The target is a phosphate ABC transporter substrate-binding protein from Betaproteobacteria. The site is a short, largely helical stretch of its surface, with charged side chains at one end and mostly nonpolar ones along the rest.

Target sequence: MHAYLKSALTLALCVPLLAAQAVDDSLAVIAHPGVPKVDATTLQRLYTGRAIEVAGSPVNVVNLTSGNPVRERFLTQVLKTDNERYIAYWTVRRHVGKGVPPRELRSTAEVIEFVQSTPGAVGYVGSADIKPGMNVVFKP

The starting design is a minibinder of 67 residues: NGMTPAERERRRNLKAYYRSLAREYKATQKVYREAMASGSEEATRQARSRLKRLKNAMGYVFELIQQ

The two are predicted to dock like this:
């Protein structure tokens, strides 16, 4: 009698563990080889033009275009903002001569190509787009 | 006081920019009401998005004025 209850509890624990392994809509920040790992604060500064370097070396951050779901997740999870606030921020900053917004690319494939071909390049992709050999510098 | 002539000019320019955004905001409120009255979902969405951008931009300009 007692042994059957222990076996049932073991099976129940396995089910939650398998559900926890399900891939979510997480994202990753990738960069050209040699760009060091960064934290969320550094990314916030880079994507708002308050920093232009990592560890004394220039970086070139890029965005996906408005309406891209990966962009929406990055703005929300990492920059702690939304698309309308982010656009407004750069509209004002550009108007007052404090820089230009990051270049926009149309797809995660374009981000990967840019990052791999351009020294100092930084961009974000969905976790499902990560391939072996990519320099992943941040995960939320 | 401690402000330089360049700093005073910057603040004047920021205040003028804020007023121009406020004028655009009022004009866009009218466009939004007209879009809703017309039943155009696309025009209503576009006007709502523009109102959000203008309000946020006014907030950022206000922060710069306070610096």
């Amino acid at each position: 009698m007692h042994a059957y209850l222990k076996s049932a509890l073991t099976l129940a624990l396995c089910v939650p563990l398998l559900a926890a392994q399900a891939v979510d809509d997480s994202l990753a920040v990738i960069a050209h080889p040699g760009v060091p790992k960064v934290d969320a604060t550094t990314l916030q500064r880079l994507y708002t033009g308050r920093a232009i370097e990592v560890a004394g070396s220039p970086v070139n951050v890029v965005n996906l275009t408005s309406g891209n779901p990966v962009r929406e997740r990055f703005l929300t999870q990492v920059l702690k903002t939304d698309n309308e606030r982010y656009i407004a921020y750069w509209t004002v900053r550009r108007h007052v001569g404090k820089g230009v917004p990051p270049r926009e690319l149309r797809s995660t494939a374009e981000v990967i190509e840019f990052v791999q071909s351009t020294p100092g390049a930084v961009g974000y992709v969905g976790s499902a787009d990560i391939k072996p050999g990519m320099n992943v510098v941040f995960k939320p | 006081n401690g402000m330089t002539p360049a700093e005073r000019e910057r603040r004047r320019n920021l205040k003028a920019y804020y007023r121009s955004l406020a004028r655009e905001y009022k004009a866009t409120q009218k466009v939004y009401r007209e879009a809703m009255a017309s039943g155009s979902e696309e025009a209503t969405r576009q006007a709502r998005s523009r109102l959000k951008r203008l309000k946020n931009a006014m907030g950022y300009v206000f922060e710069l004025i306070q610096q």

The site runs from Glu84 to Val96 of the target. On the binder's second helix, Ser49, Lys52 and Arg53 gather around target Glu84, with Arg53 also reaching Ile87, and Asn56 lies against target Arg85. Further along that helix, Tyr60 covers target Ala88, Tyr89 and Val92, Val61 touches Val92, and Leu64 meets Val96. The first helix contributes Tyr17, which rests on target Val92 and His95.

All structures and outcomes here are computed, with binding judged from the modelled interface rather than measured. Each candidate is made from, and compared with, the best design so far, called the parent.

Changing binder Tyr60 to Glu is predicted to impair binding severely. The tyrosine ring lies across target Ala88, Tyr89 and Val92, and with glutamate in its place the binder cannot be positioned reliably. A carboxylate is costly to strip of water, and this patch probably offers it little in return.

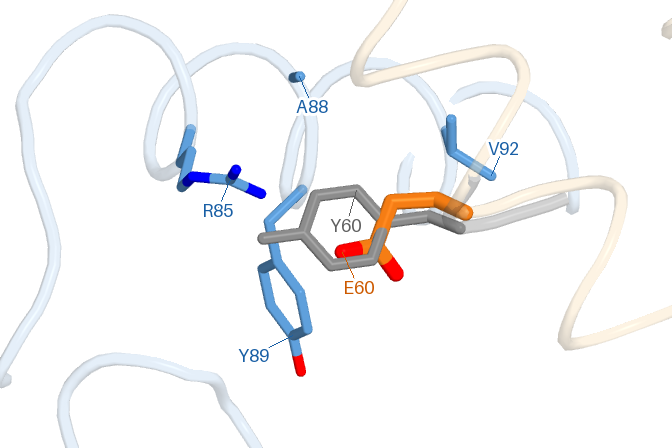
Binder Tyr60 to Glu, with the old side chain in gray, the new one in orange, and target Arg85, Ala88, Tyr89 and Val92 in blue. Throughout, dashed lines are the polar contacts of just the one model drawn; the discussion ignores those that don't recur across predictions.

Leu64 to Thr, near the end of the binder's second helix, is expected to reduce affinity sharply. Leucine reaches target Val96, whereas the threonine candidate has no well-defined binding mode. Threonine is shorter, more polar and less comfortable in a helix, so the cost could lie in the contact, the helix or both.

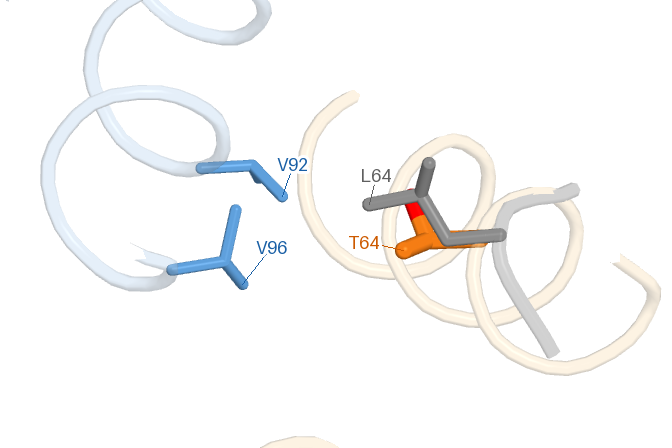
Binder Leu64 to Thr, beside target Val92 and Val96.

Binder Tyr60 to Phe is predicted to boost binding greatly. The ring keeps its contacts with target Ala88, Tyr89 and Val92 and adds Arg85. Nearby, binder Asn56 gains a hydrogen bond to Arg85, and binder Arg53 now touches Ala88. Only a hydroxyl has been removed, which suggests that it was poorly accommodated and that the plain ring lets the helix sit more snugly. This candidate becomes the parent.

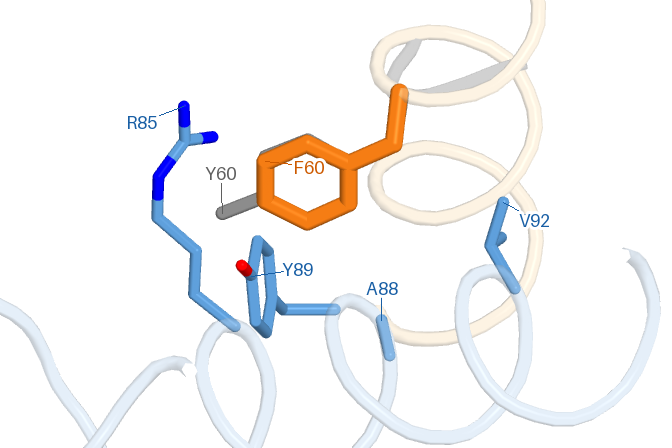
Binder Tyr60 to Phe, among target Arg85, Ala88, Tyr89 and Val92.

The next candidate combines Phe60 to Glu with Val61 to Tyr, and the pair is expected to hurt badly. In the parent both binder residues touch target Val92, with Phe60 also spanning Arg85, Ala88 and Tyr89. Afterwards no convincing complex forms in the model. Glutamate at position 60 was already damaging in the starting design, so the tyrosine's own effect cannot be read from this result.

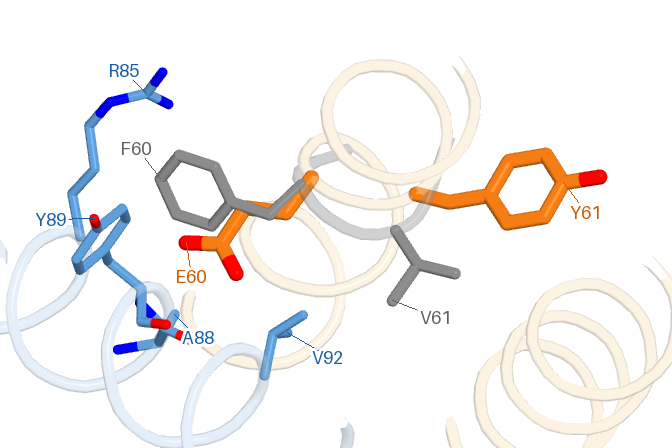
Binder Phe60 to Glu and Val61 to Tyr, overlaid on the parent's pose, with target Arg85, Ala88, Tyr89 and Val92.

With binder Phe60 to Trp, binding is predicted to diminish markedly. The indole still lies on target Ala88, Tyr89 and Val92, but it gives up Arg85, and binder Arg53 loses touch with Ala88. Both of those contacts arrived with phenylalanine. The likely reading is that the larger ring fits less neatly and disturbs the seating of the helix.

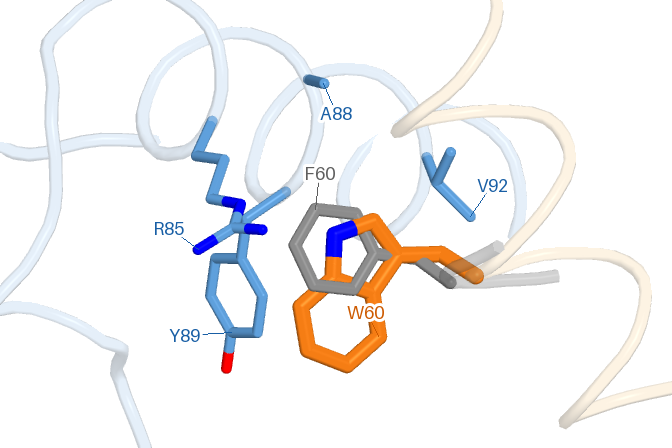
Binder Phe60 to Trp, against target Arg85, Ala88, Tyr89 and Val92.

Pairing Tyr17 to Gln with Phe60 to Trp is expected to reduce affinity by a wide margin. The parent's two rings approach target Val92 from separate helices, with Tyr17 also touching target His95, and once both are changed the binder's placement becomes uncertain. Tryptophan alone still gave a defined complex, so losing the ring at position 17 probably adds damage of its own.

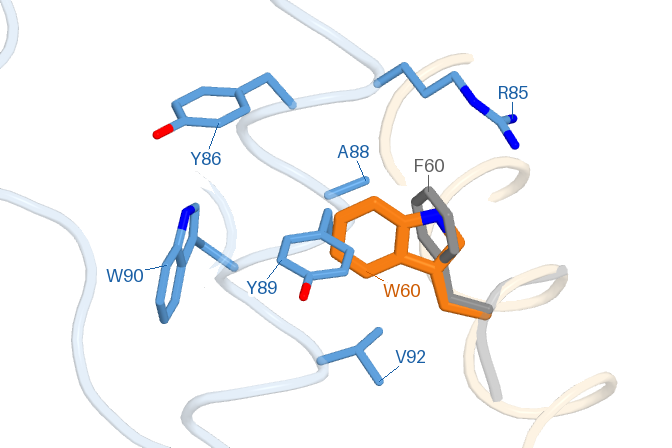
The binder's Phe60 to Trp substitution, overlaid on the parent's pose, near target Arg85, Ala88, Tyr89 and Val92.

Binder Phe60 to Ile is predicted to impair binding heavily. Where phenylalanine spans the target from Arg85 to Val92, isoleucine yields no dependable arrangement to inspect. Being nonpolar is apparently not enough here, since a short, β-branched side chain cannot present the broad, flat face of a ring.

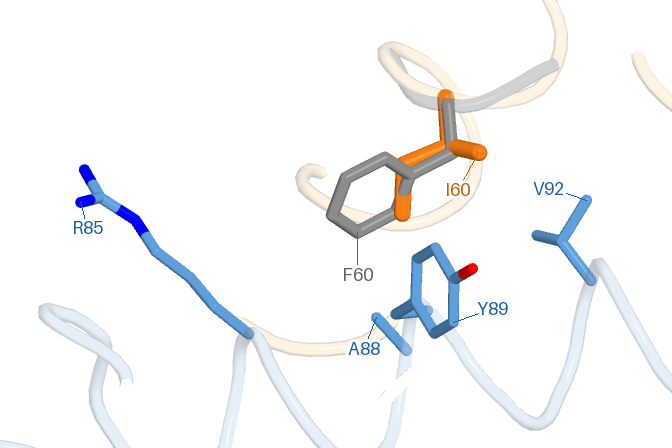
Binder Phe60 to Ile, with target Arg85, Ala88, Tyr89 and Val92.

Making Leu14 to Phe and Arg53 to Leu together is expected to leave affinity about the same. Binder Leu14 only grazes target Val96, and phenylalanine makes fuller contact. Leu53 keeps arginine's contacts with target Ile87 and Ala88 but cannot form its salt bridge to Glu84, while binder Lys52 picks up a salt bridge to target Asp82. Gains and losses may cancel, or each may be small. Neither substitution is carried forward, but position 53 can evidently do without a charge in this setting.

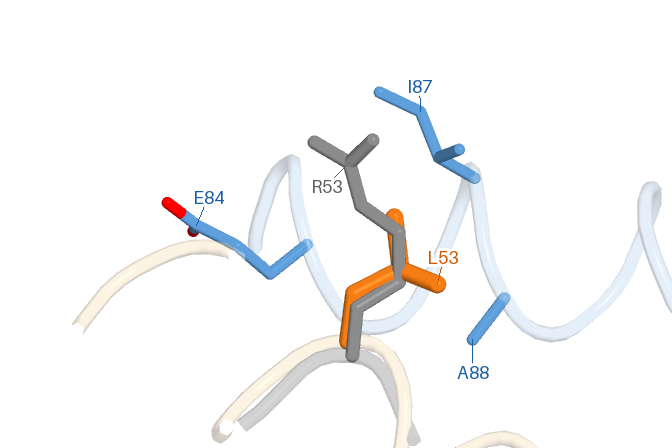
Binder Arg53 to Leu, facing target Glu84, Ile87 and Ala88.

A candidate carrying Tyr17 to Thr and Leu64 to Met is expected to hurt binding substantially. These binder positions cover one end of the site, Tyr17 on target Val92 and His95 and Leu64 on Val96, and the altered binder finds no clear place on the target. Threonine may be too small to replace the ring, or methionine too flexible to replace leucine, but the two effects are not separated.

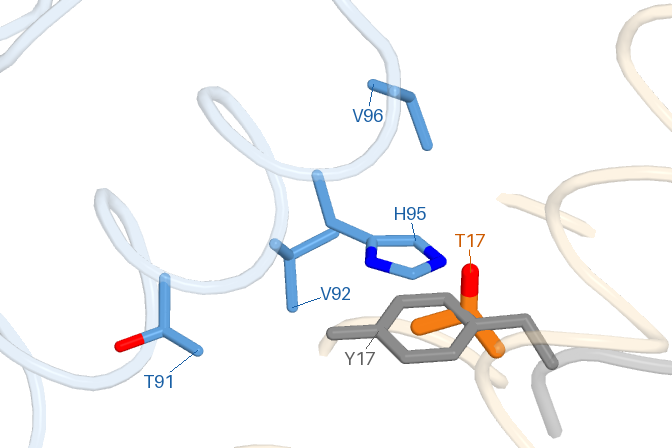
Binder Tyr17 to Thr, near target Thr91, Val92, His95 and Val96.

Phe60 to Leu together with Leu64 to Gln is predicted to diminish binding greatly. Binder Leu60 still touches target Ala88 and Val92 but misses Arg85 and Tyr89, and Gln64 only brushes Val92 and Val96. The loosening extends along the binder helix: Arg53 loses its salt bridge to target Glu84 and its contact with Ala88, and Asn56 loses its hydrogen bond to Arg85. Reduced nonpolar coverage is a plausible cause, to which either substitution could contribute.

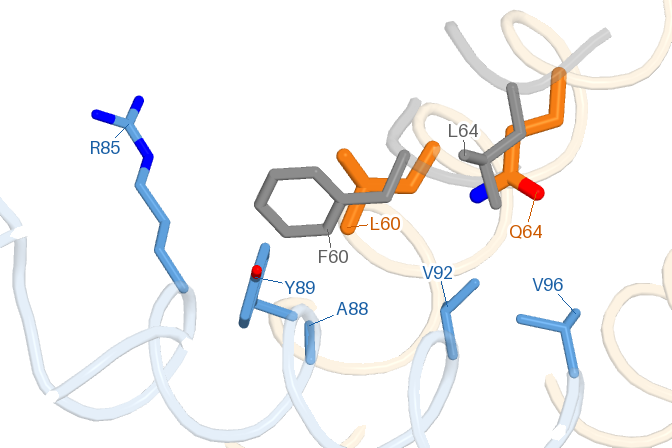
Binder Phe60 to Leu and Leu64 to Gln, with target Arg85, Ala88, Tyr89, Val92 and Val96.

For binder Asn56 to Lys, affinity is expected to be much reduced. Asparagine lies against target Arg85 and hydrogen-bonds to it, whereas the lysine candidate cannot be placed with any certainty. Swapping a compact hydrogen-bond acceptor for a long, positive side chain probably both removes that bond and repels the arginine.

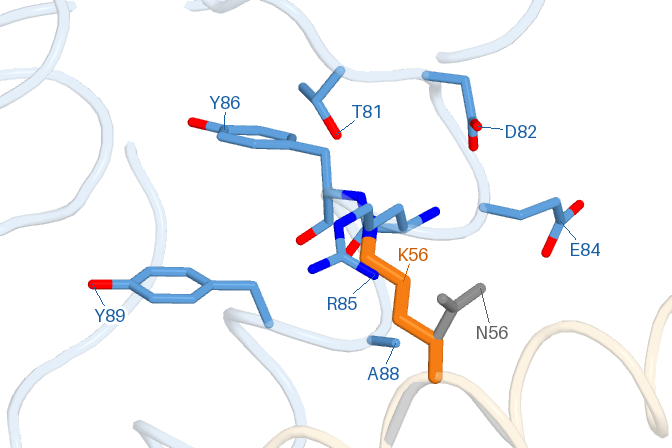
Binder Asn56 to Lys, overlaid on the parent's pose, with target Arg85 and neighbours including Asp82, Glu84, Ala88 and Tyr89.

Ser38 to Ala, in the binder's first helix, is expected neither to help nor to hurt. Neither side chain has a persistent contact with the target. Alanine generally favors a helix more than serine does, but no benefit shows here, and the parent keeps its serine.

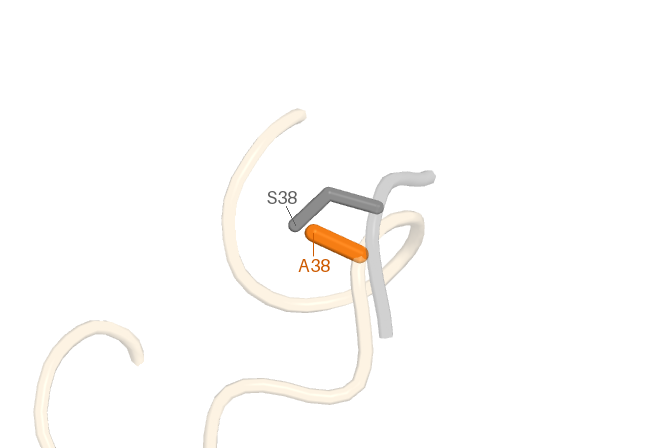
Binder Ser38 to Ala, with no target residue near enough to be shown.

Binder Arg50 to Met leaves predicted binding essentially unchanged. Although it neighbours interface residues on the second helix, position 50 does not consistently engage the target with either side chain. A salt bridge appears between binder Lys52 and target Asp82, and the lack of benefit suggests that this pairing is worth little. The substitution is not kept.

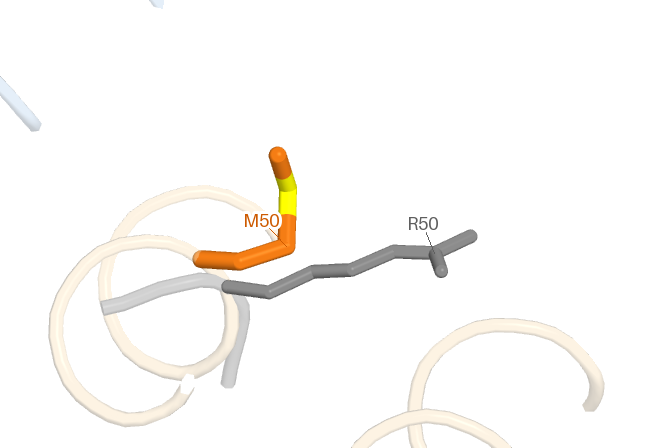
Binder Arg50 to Met, with no target residue within drawing range.

Binder Tyr17 to Asn is predicted to impair binding drastically. The ring that rested on target Val92 and His95 is gone, and the model no longer settles on a complex. Because this substitution comes alone, it shows that position 17 matters in its own right. A small polar amide presumably cannot reach or cover the same surface.

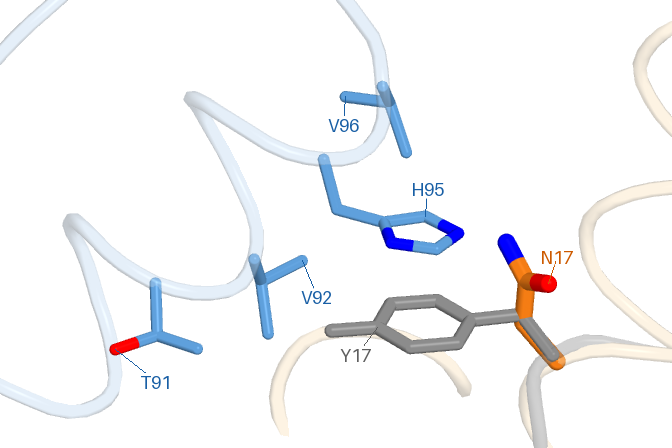
Binder Tyr17 to Asn, overlaid on the parent's pose, beside target Thr91, Val92, His95 and Val96.

Combining Tyr17 to Phe with Glu24 to Gln is expected to enhance affinity. Binder Phe17 keeps the contacts with target Val92 and His95, and position 24 has no lasting contact before or after. Binder Arg53 actually loses its salt bridge to target Glu84 and its contact with Ala88, so the contacts do not explain the gain. A less polar ring may be easier to bury, or removing a negative charge may act indirectly, and neither substitution can take the credit alone. Both go forward in the new parent.

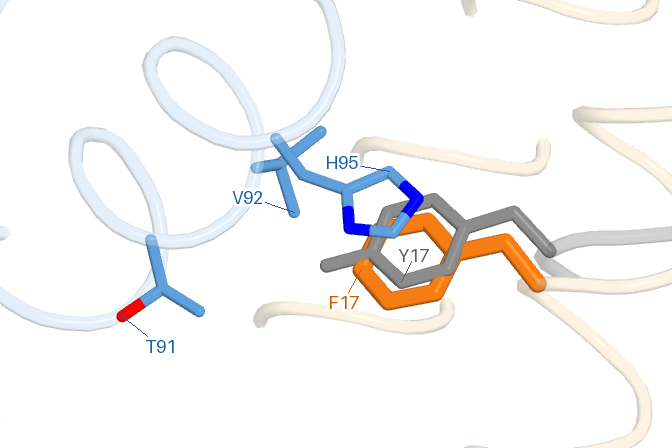
Binder Tyr17 to Phe, against target Thr91, Val92 and His95.

Binder Arg53 to Ile is predicted to improve binding. In this parent the arginine leans on target Glu84 and Ile87 without forming a salt bridge. Isoleucine keeps those contacts and adds Ala88, while binder Ala57 also comes against Ala88 and binder Ser49 sits more closely on Glu84. The position seems to be useful mainly as nonpolar surface, which a compact side chain can supply while letting the helix draw in. The earlier leucine made no net difference, but it had a different shape, a companion substitution and a parent with a salt bridge to lose. The Ile53 candidate becomes the parent.

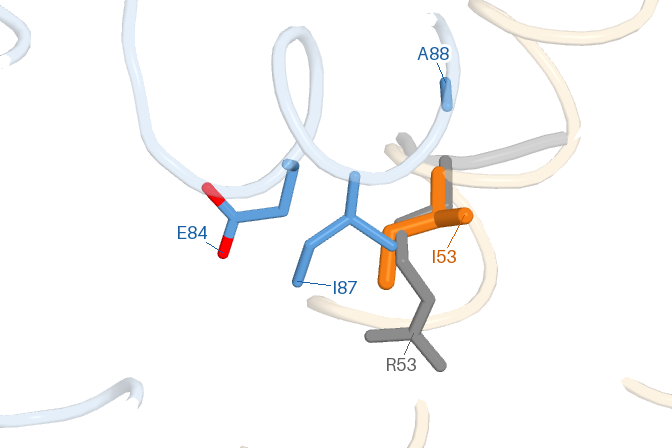
Binder Arg53 to Ile, facing target Glu84, Ile87 and Ala88.

Gln46 to Lys, early in the binder's second helix, is expected to have no appreciable effect on affinity. Neither residue holds a stable contact with the target, so the added charge appears to have no partner. The parent is retained.

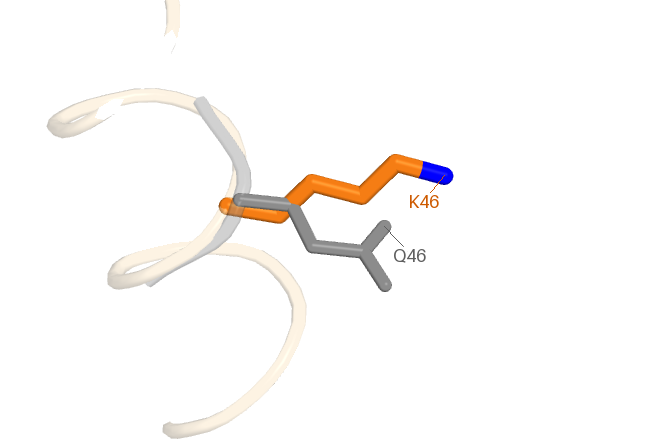
Binder Gln46 to Lys, with no target residue close enough to appear.

The best design overall carries Tyr17 to Phe, Glu24 to Gln, Arg53 to Ile and Tyr60 to Phe. It is predicted to bind far better than the starting design, and its interface is modelled with confidence.

Final sequence: NGMTPAERERRRNLKAFYRSLARQYKATQKVYREAMASGSEEATRQARSRLKILKNAMGFVFELIQQ

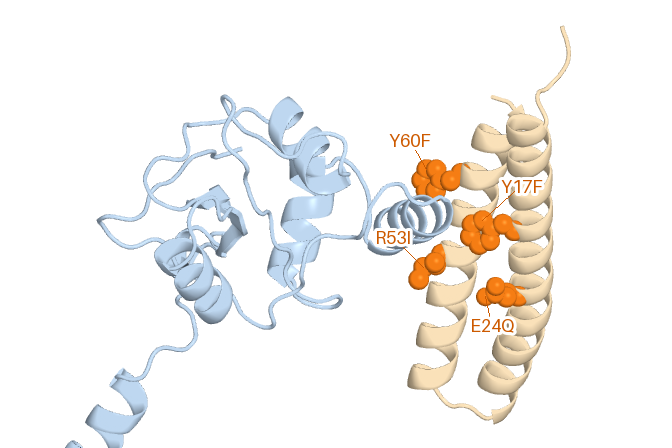
The whole final complex, with the target in pale blue, the binder in pale orange, and binder Phe17, Gln24, Ile53 and Phe60 as orange spheres.

Taken together, the predictions favor a binder that sets two plain aromatic rings around target Val92. Binder position 60, lying over target Arg85, Ala88, Tyr89 and Val92, is particularly selective: phenylalanine does far better than tyrosine, tryptophan, isoleucine or glutamate. Binder position 17 favors a ring against target Val92 and His95, with phenylalanine ahead of tyrosine when accompanied by Gln24.

Toward the charged end of the site, the predictions favor a compact nonpolar residue such as isoleucine at binder position 53, against target Ile87 and Ala88. Small neutral side chains supply the hydrogen bonds, binder Asn56 to target Arg85 and binder Ser49 to Glu84, although Ser49 was never varied. At the other end, leucine remains the safer choice at binder position 64: every candidate that replaced it fared much worse, even though it is not among the final design's contacts.

The things to avoid are a charge or an ill-fitting shape at binder position 60, polar side chains without a ring at 17, polar ones at 64, and a positive charge at 56 beside target Arg85. Extra salt bridges and single substitutions away from the interface bring no evident predicted gain, and what this target appears to reward is a close nonpolar fit along its helical surface.